Side-chain replacements in a minibinder against a DNA repair methyltransferase

The target was methylated-DNA--[protein]-cysteine S-methyltransferase from Alphaproteobacteria.

Target sequence: MEKRDTIIFETVLGNIKVFSIKEVIVLIKFTNKKIINSNSEILNKSKHQIKEYLSGNRNAFNIDIKLDGTKFQKRVWKQLSLIPYGKTISYLALSNILRTSPRAIGNACAKNSLLIIIPCHRVISVKGKLTGFSAIGGIKTKEKLLQIEATKI

Starting binder sequence: PPDFSGRKMTREEAGEYFKELLKENGAKNLDELMAAFQEVLDALKSQGEDLKSEAVAEFEFAVLILGLAAGLVSEKKAVEMAEEVIKNN

Predicted structure:
């Protein structure tokens, strides 16, 4: 059993949990759980970089991460990581290039364990038709992340 | 190419090298993007990297995804090129 550490911190988008194993980040997600402080250097580095990103003052991360998922999920997540800050690609286009279905891409995005750093928010449906209907938690958060990236180029 | 103190460049470091080449030279079209990527592949091969065909194909898909997201290639063209990558593997 490796060393495990957690930090939970408040942001303008809600509380974010970051979890590490052996000094490598393996989980970033929104949570309703209470604040947890940590003395971990990698967790506090992650907190600072995430807060800088959310304030529009960071467009790239320098954080050691490890992907945990199926072979297919990791394939998708690695390709998502190449989508530049402030740019987007459709589920359809991505699925066509990777020779899979938009639904399979969507499922992999839904299982993204490293929110924000693996930029699944940069994969969208056909432009113009979905931007006004982000009323559910995950989609609403996705819309806010895209707004942050659009205002800081 | 960046200095890795005698060790081989990782895939992650190759990605950062690719991004650095794009910052220095820019890419105004897909051909320039592919040329920058080929330079990264050449650097990997020169260090004795034994990349399998499927690993090269995944790099080529990554270039097409980047080019599409950056507006350097149409979706139709990107899909056509991705199909050709698969045929050549």
């Amino acid at each position: 059993m490796e060393k495990r550490d957690t930090i939970i911190f408040e942001t303008v988008l809600g509380n974010i949990k970051v979890f590490s194993i052996k000094e490598v980040i393996v989980l970033i997600k929104f949570t309703n759980k209470k604040i947890i402080n940590s003395n971990s250097e990698i967790l506090n580095k992650s907190k600072h970089q995430i807060k800088e990103y959310l304030s529009g003052n960071r467009n790239a991360f320098n954080i050691d991460i490890k992907l945990d998922g199926t072979k297919f999920q990791k394939r998708v997540w690695k390709q998502l990581s190449l989508i530049p800050y402030g740019k987007t690609i459709s589920y359809l286009a991505l699925s066509n290039i990777l020779r899979t279905s938009p639904r399979a891409i969507g499922n992999a995005c839904a299982k993204n364990s490293l929110l924000i750093i693996i930029p699944c928010h940069r994969v969208i449906s056909v432009k113009g038709k979905l931007t006004g209907f982000s009323a559910i938690g995950g989609i609403k958060t996705k819309e806010k992340l895209l707004q942050i990236e659009a205002t800081k180029i | 190419p960046p200095d890795f103190s005698g060790r081989k460049m990782t895939r992650e470091e190759a990605g950062e090298y690719f991004k650095e080449l794009l910052k220095e030279n820019g890419a105004k079209n897909l051909d320039e993007l592919m040329a920058a990527f080929q330079e990264v592949l050449d650097a990997l091969k020169s260090q004795g990297e034994d990349l399998k065909s499927e690993a090269v194909a995944e790099f080529e898909f990554a270039v097409l995804i980047l080019g599409l997201a950056a507006g350097l290639v149409s979706e139709k063209k990107a899909v056509e090129m991705a199909e050709e990558v698969i045929k050549n593997n």

All structures and binding effects described here were computed, not measured.

1. V79A shortened a valine in the binder's helix 4 that rested against target N96. With V79A in place, the target was predicted to be engaged better than by the starting design. The alanine only grazed N96, while binder L64 gained contact with target I97. Two hydrogen bonds disappeared, from the backbone of binder A62 to target Q79 and from binder E75 to target N96. The smaller side chain may have let the helices settle around I97, in a fit worth more than those bonds. This variant became the baseline.

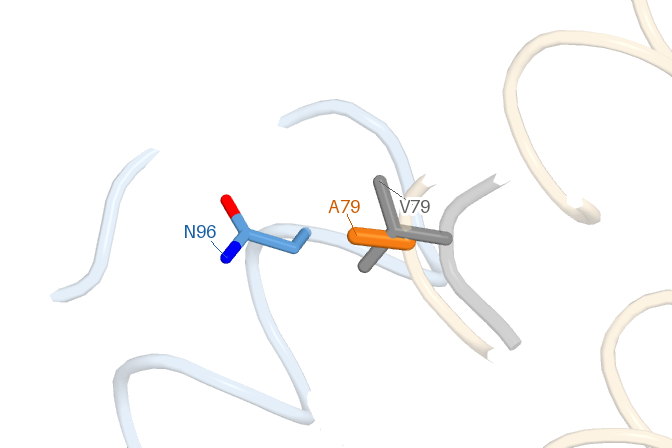
V79A beside target N96, with the old side chain in gray, the new one in orange and the target residue in blue. Here and below, any dashes link polar atoms that lie close in one sampled model; some don't hold up in repeat predictions, and the text doesn't count them.

2. A70L enlarged an alanine in the binder's helix 3 that had no consistent contact with the target. The computed consequence for complex formation was a gain. The leucine reached P84 in a target loop, and contact with target L82 passed from binder L66 to binder A62. A proline ring offers a nonpolar surface, and leucine probably covered a patch that alanine was too short to reach. A70L was carried forward.

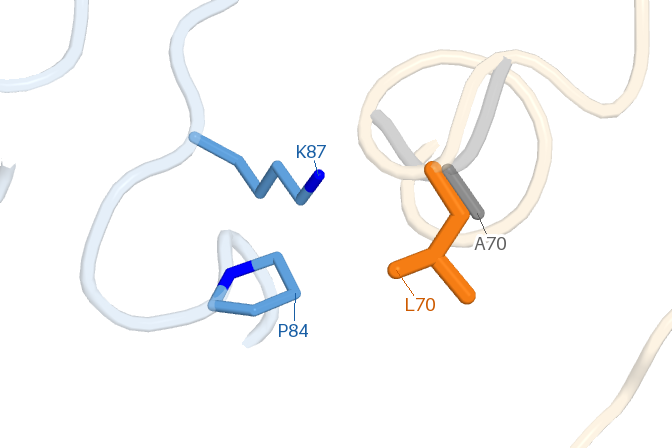
A70L with target P84 and K87.

3. E83R reversed the charge of a glutamate in the binder's helix 4 that formed a salt bridge with target R99. In the prediction, the replacement appeared to have little effect on binding. The new arginine lay against R99 despite their like charges. Contact between the long side chains may have offset the repulsion, or the salt bridge may have been worth little, as is common near solvent. The baseline kept E83.

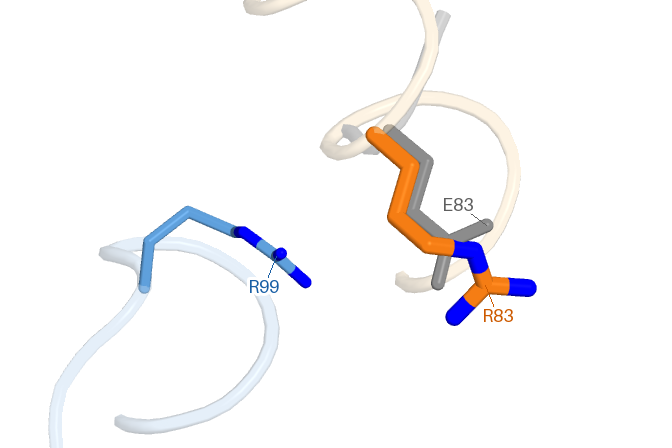
E83R next to target R99.

4. A82Y put a large aromatic ring in place of an alanine in the binder's helix 4 that sat against target I97. For this variant, the interface was predicted to bind far worse than the baseline's. The binder could not be placed reliably on the target, so there were no new contacts to interpret. The likeliest explanation was that helix 4 passed too close to the target here to accommodate tyrosine. A82 stayed.

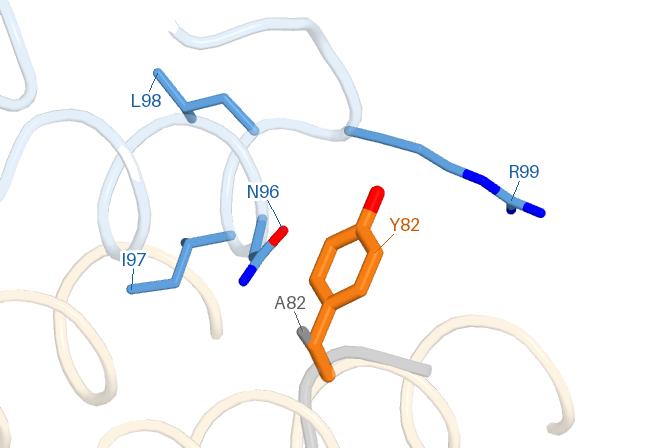
A82Y with target N96, I97, L98 and R99.

5. F61D exchanged a phenylalanine in the binder's helix 3, which covered target I97 and L98, for a short acidic residue. Interaction with the target was predicted to be disfavoured under this variant. The aspartate still touched both residues and formed a salt bridge with target R99. The backbone of binder A82 also hydrogen-bonded to R99, and binder A79 met target N96. However, binder E58 lost its packing and salt bridge with target R75, along with a hydrogen bond to target Q79. The new polar contacts apparently could not repay these losses and the cost of placing a charge against hydrophobic side chains. F61 was retained.

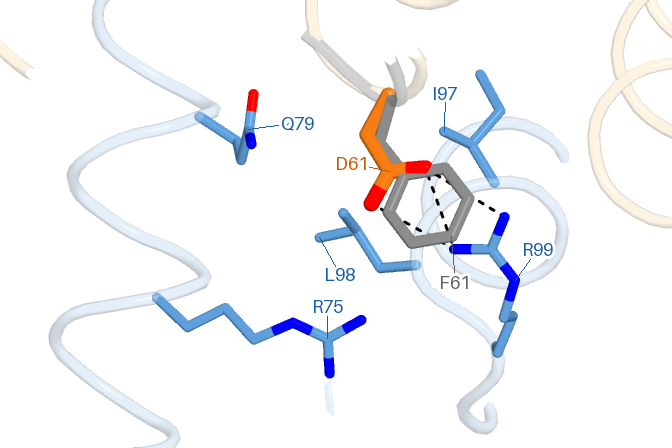
F61D with target R75, Q79, I97, L98 and R99.

6. A62H+L68M altered the binder's helix 3, where A62 touched target L82 and L68 touched target I89. When the pair was tried, modelled binding dropped sharply. H62 contacted target Q79 and L82 and hydrogen-bonded to Q79, while M68 extended over target I89, A93 and I97. Binder I65 gained contact with target I89, and binder A79 with target N96. Yet binder F61 and I65 both lost target L98, and binder E58 lost its backbone hydrogen bond to Q79. The new side chains may have levered helix 3 out of position, although this variant could not assign the loss to either one. Neither was kept.

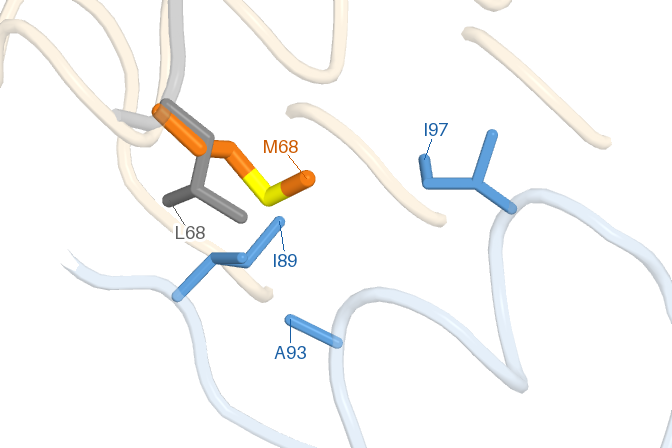
L68M with target I89, A93 and I97.

7. K76E reversed the charge of a lysine in the binder's helix 4 that made no lasting contact with the target. With K76E in place, the target was predicted to be engaged about as well as by the baseline. The glutamate found no partner either, which suggested that charge at this position mattered little to the interface. The baseline was unchanged.

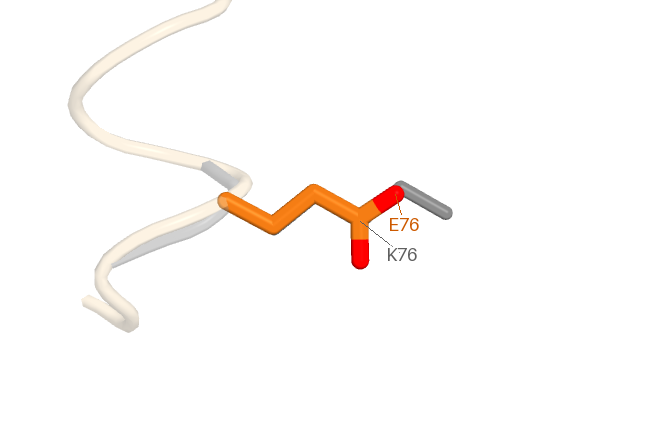
K76E on the binder, with no target residue close enough to be drawn.

8. A62K placed a long, positively charged side chain where the binder's alanine met target L82. The predicted consequence for complex formation was a large loss. No dependable bound arrangement emerged. Lysine probably needed more room than the site offered, and confining its charge beside a leucine may have added to the cost. The replacement was set aside.

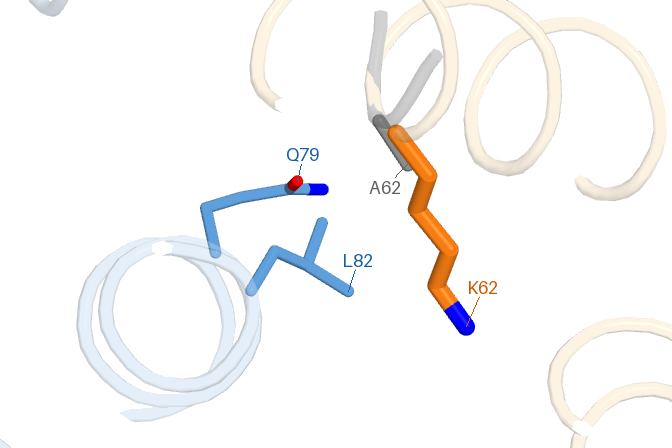
A62K with target Q79 and L82.

9. R11F substituted phenylalanine for an arginine in the binder's helix 1 that had no regular target partner in the baseline. The replacement appeared to leave computed binding essentially unchanged. The ring formed no persistent contact with the target, so its hydrophobic surface presumably had nothing there to cover. R11 remained.

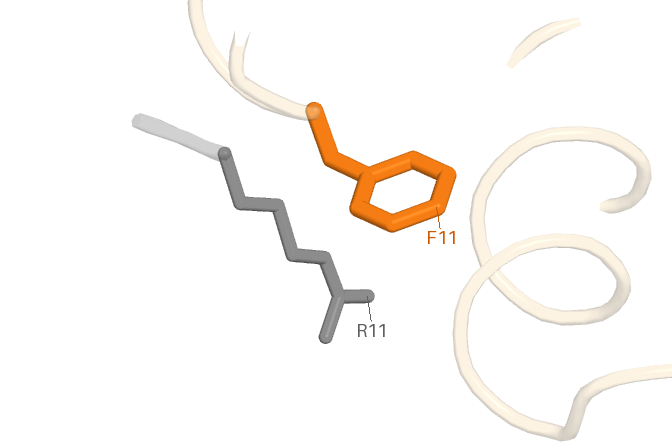
R11F on the binder, with no target residue near enough to show.

10. A62Y introduced a bulky but uncharged side chain at the binder alanine that touched target L82. For this variant, the modelled interface bound far worse. The tyrosine kept contact with L82, but binder F61 and I65 parted from target L98, just as they had with A62H+L68M. Histidine, lysine and tyrosine differ in chemistry but are all much larger than alanine, so crowding was the simplest explanation common to these variants. The baseline kept A62.

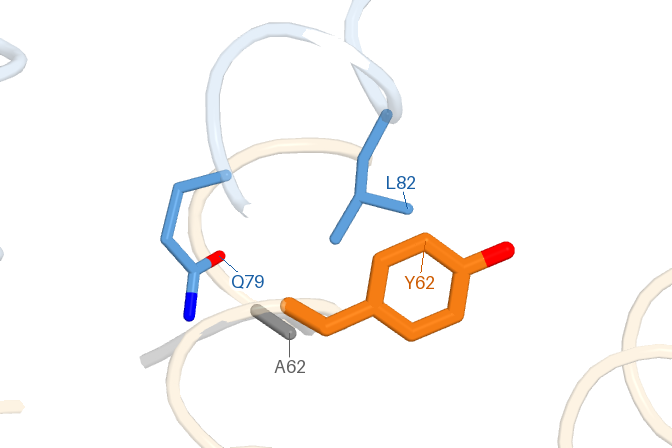
A62Y with target Q79 and L82.

11. E75W replaced a glutamate in the binder's helix 4 that lay against target A93. Under this variant, interaction with the target was predicted to be strongly disfavoured. The modelled complex was too uncertain to show what the tryptophan touched. Its rigid, bulky ring may not have fitted a partly polar site that accepted a flexible glutamate. E75 was retained.

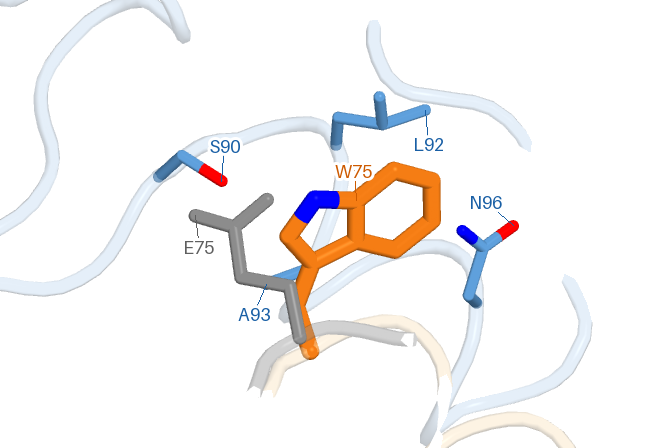
E75W with target S90, L92, A93 and N96.

12. F37R+L68V combined a replacement in the binder's helix 2, where F37 had no stable target contact, with one in helix 3, where L68 leaned on target I89. When this pair was tried, predicted binding rose. R37 stayed clear of the interface and V68 still met I89, so the contacts did not explain the gain. The compact valine may have fitted I89 more comfortably, but neither replacement was tested alone, and an indirect effect of R37 remained possible. Both entered the baseline.

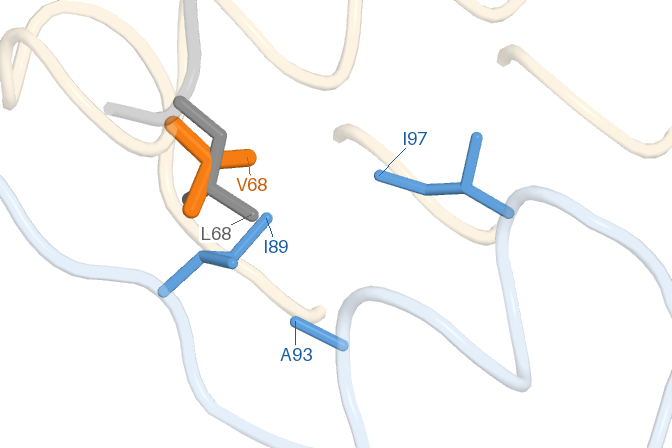
L68V with target I89, A93 and I97.

13. L66I changed the branching of a side chain in the binder's helix 3 that touched target P84. With L66I in place, the target was predicted to be engaged better than by the baseline. The isoleucine contacted target L82 instead, and the binder's helix 1 joined the interface: E12 met target K78, E16 met target L82, and K19 hydrogen-bonded to the backbone of L82. Leucine and isoleucine are the same size, so the gain probably came from shape, which may have allowed helix 1 to approach. L66I was carried forward.

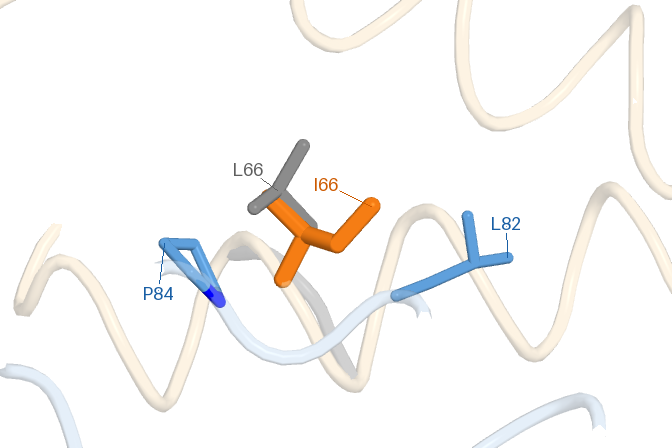
L66I with target L82 and P84.

14. I86V trimmed an isoleucine in the binder's helix 4 that rested on target R99. It made no appreciable difference to computed complex formation. Valine maintained the contact with R99, suggesting that the extra carbon of isoleucine contributed little. The baseline kept I86.

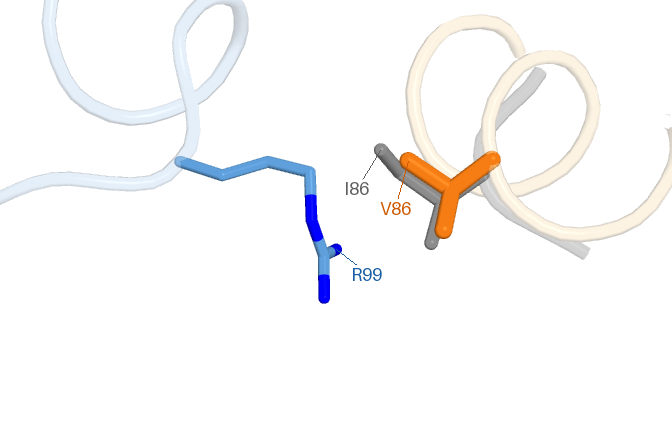
I86V next to target R99.

15. L44Y placed tyrosine at a leucine in the binder's helix 2 that had no sustained contact with the target. In the model, it appeared to have little or no effect on binding. The tyrosine also remained outside the interface, which probably explained why its bulk was tolerated. It was not adopted.

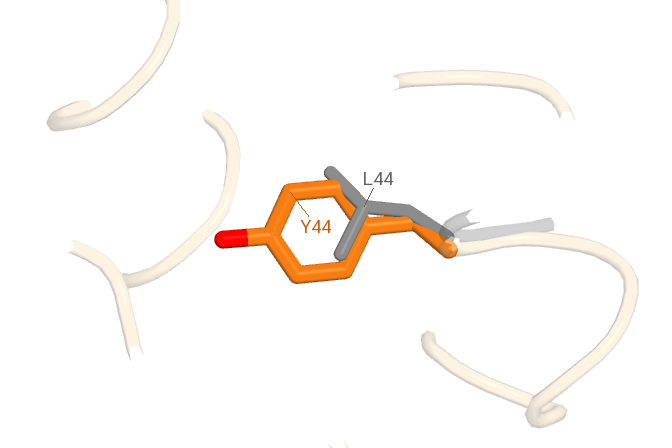
L44Y on the binder, with no target residue within drawing range.

16. I65Y+A78V enlarged binder I65 in helix 3, which nestled among target Q79, I89, L94, I97 and L98, and binder A78 in helix 4, which touched target I97. For this variant, the interface was predicted to bind far worse. No trustworthy placement of the binder was obtained. Tyrosine may have overfilled the hollow occupied by isoleucine, and valine may have crowded I97, but the two effects could not be separated. Both replacements were dropped.

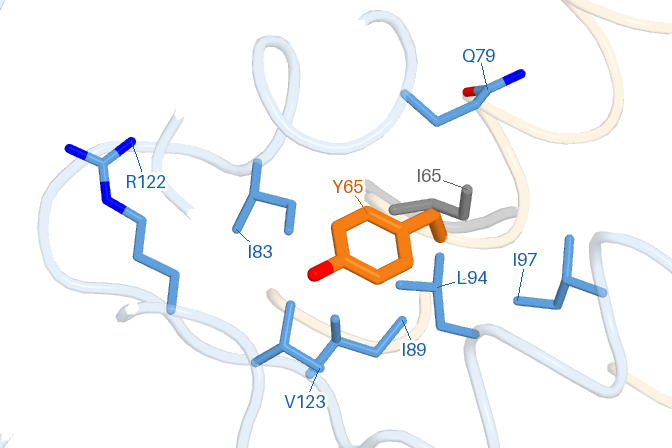
I65Y laid onto the earlier design's pose, with target Q79, I83, I89, L94, I97, R122 and V123.

The best design overall was variant 13, which carried F37R+L66I+L68V+A70L+V79A. It was predicted to bind far better than the starting design, and its interface was modelled with confidence.

Final binder sequence: PPDFSGRKMTREEAGEYFKELLKENGAKNLDELMAARQEVLDALKSQGEDLKSEAVAEFEFAVLIIGVALGLVSEKKAAEMAEEVIKNN

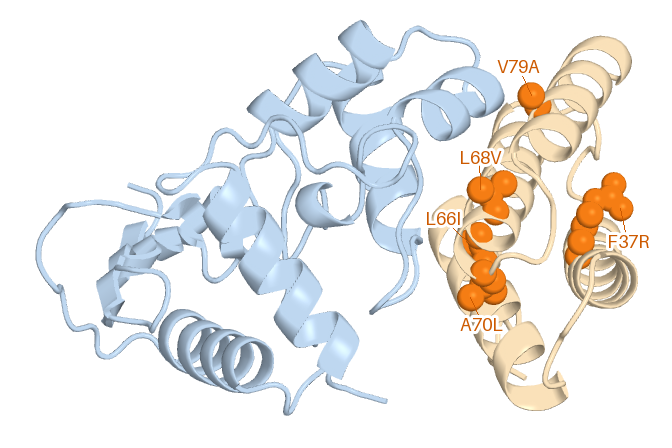
The whole final complex, with the target in pale blue, the binder in pale orange and the side chains that differ from the start as orange spheres.

For this target, the predictions favoured a closely fitted hydrophobic face on the binder's helix 3, covering target L82, P84, I89, L94, I97 and L98. Binder I65 lay at its centre, with F61 over target I97 and L98 and binder L64 against I97. Phenylalanine was preferred to aspartate at binder position 61, even though the acid made a salt bridge. Further along the helix, the favoured side chains were aliphatic: isoleucine at 66 against target L82, and leucine at 70 reaching target P84 and K87. Valine at 68 suited target I89, though it was assessed only alongside F37R.

The predictions also favoured small side chains where the two proteins came close. Alanine fared best among the residues tried at binder positions 62, 79 and 82. It also remained at 78, where the evidence came only from a paired replacement. The main things to avoid were bulk at binder positions 62 and 82, tryptophan at 75, and the joint enlargement of 65 and 78.

Polar contacts bordered the hydrophobic face in the final model. Binder E58 formed a salt bridge with target R75 and hydrogen bonds with target Q79, and binder E75 hydrogen-bonded to target S90. From helix 1, binder R11 and E12 met target K78, with E12 forming a salt bridge, while binder E16 and K19 met target L82. Most of these contacts were not tested individually, and R11 was replaced only before helix 1 had joined the interface. The edge near target R99 tolerated a charge reversal at binder position 83 and a shorter side chain at 86, and replacements outside the interface at 44 and 76 changed little. Overall, the predictions favoured preserving the fit of the hydrophobic face over adding polar contacts at its expense.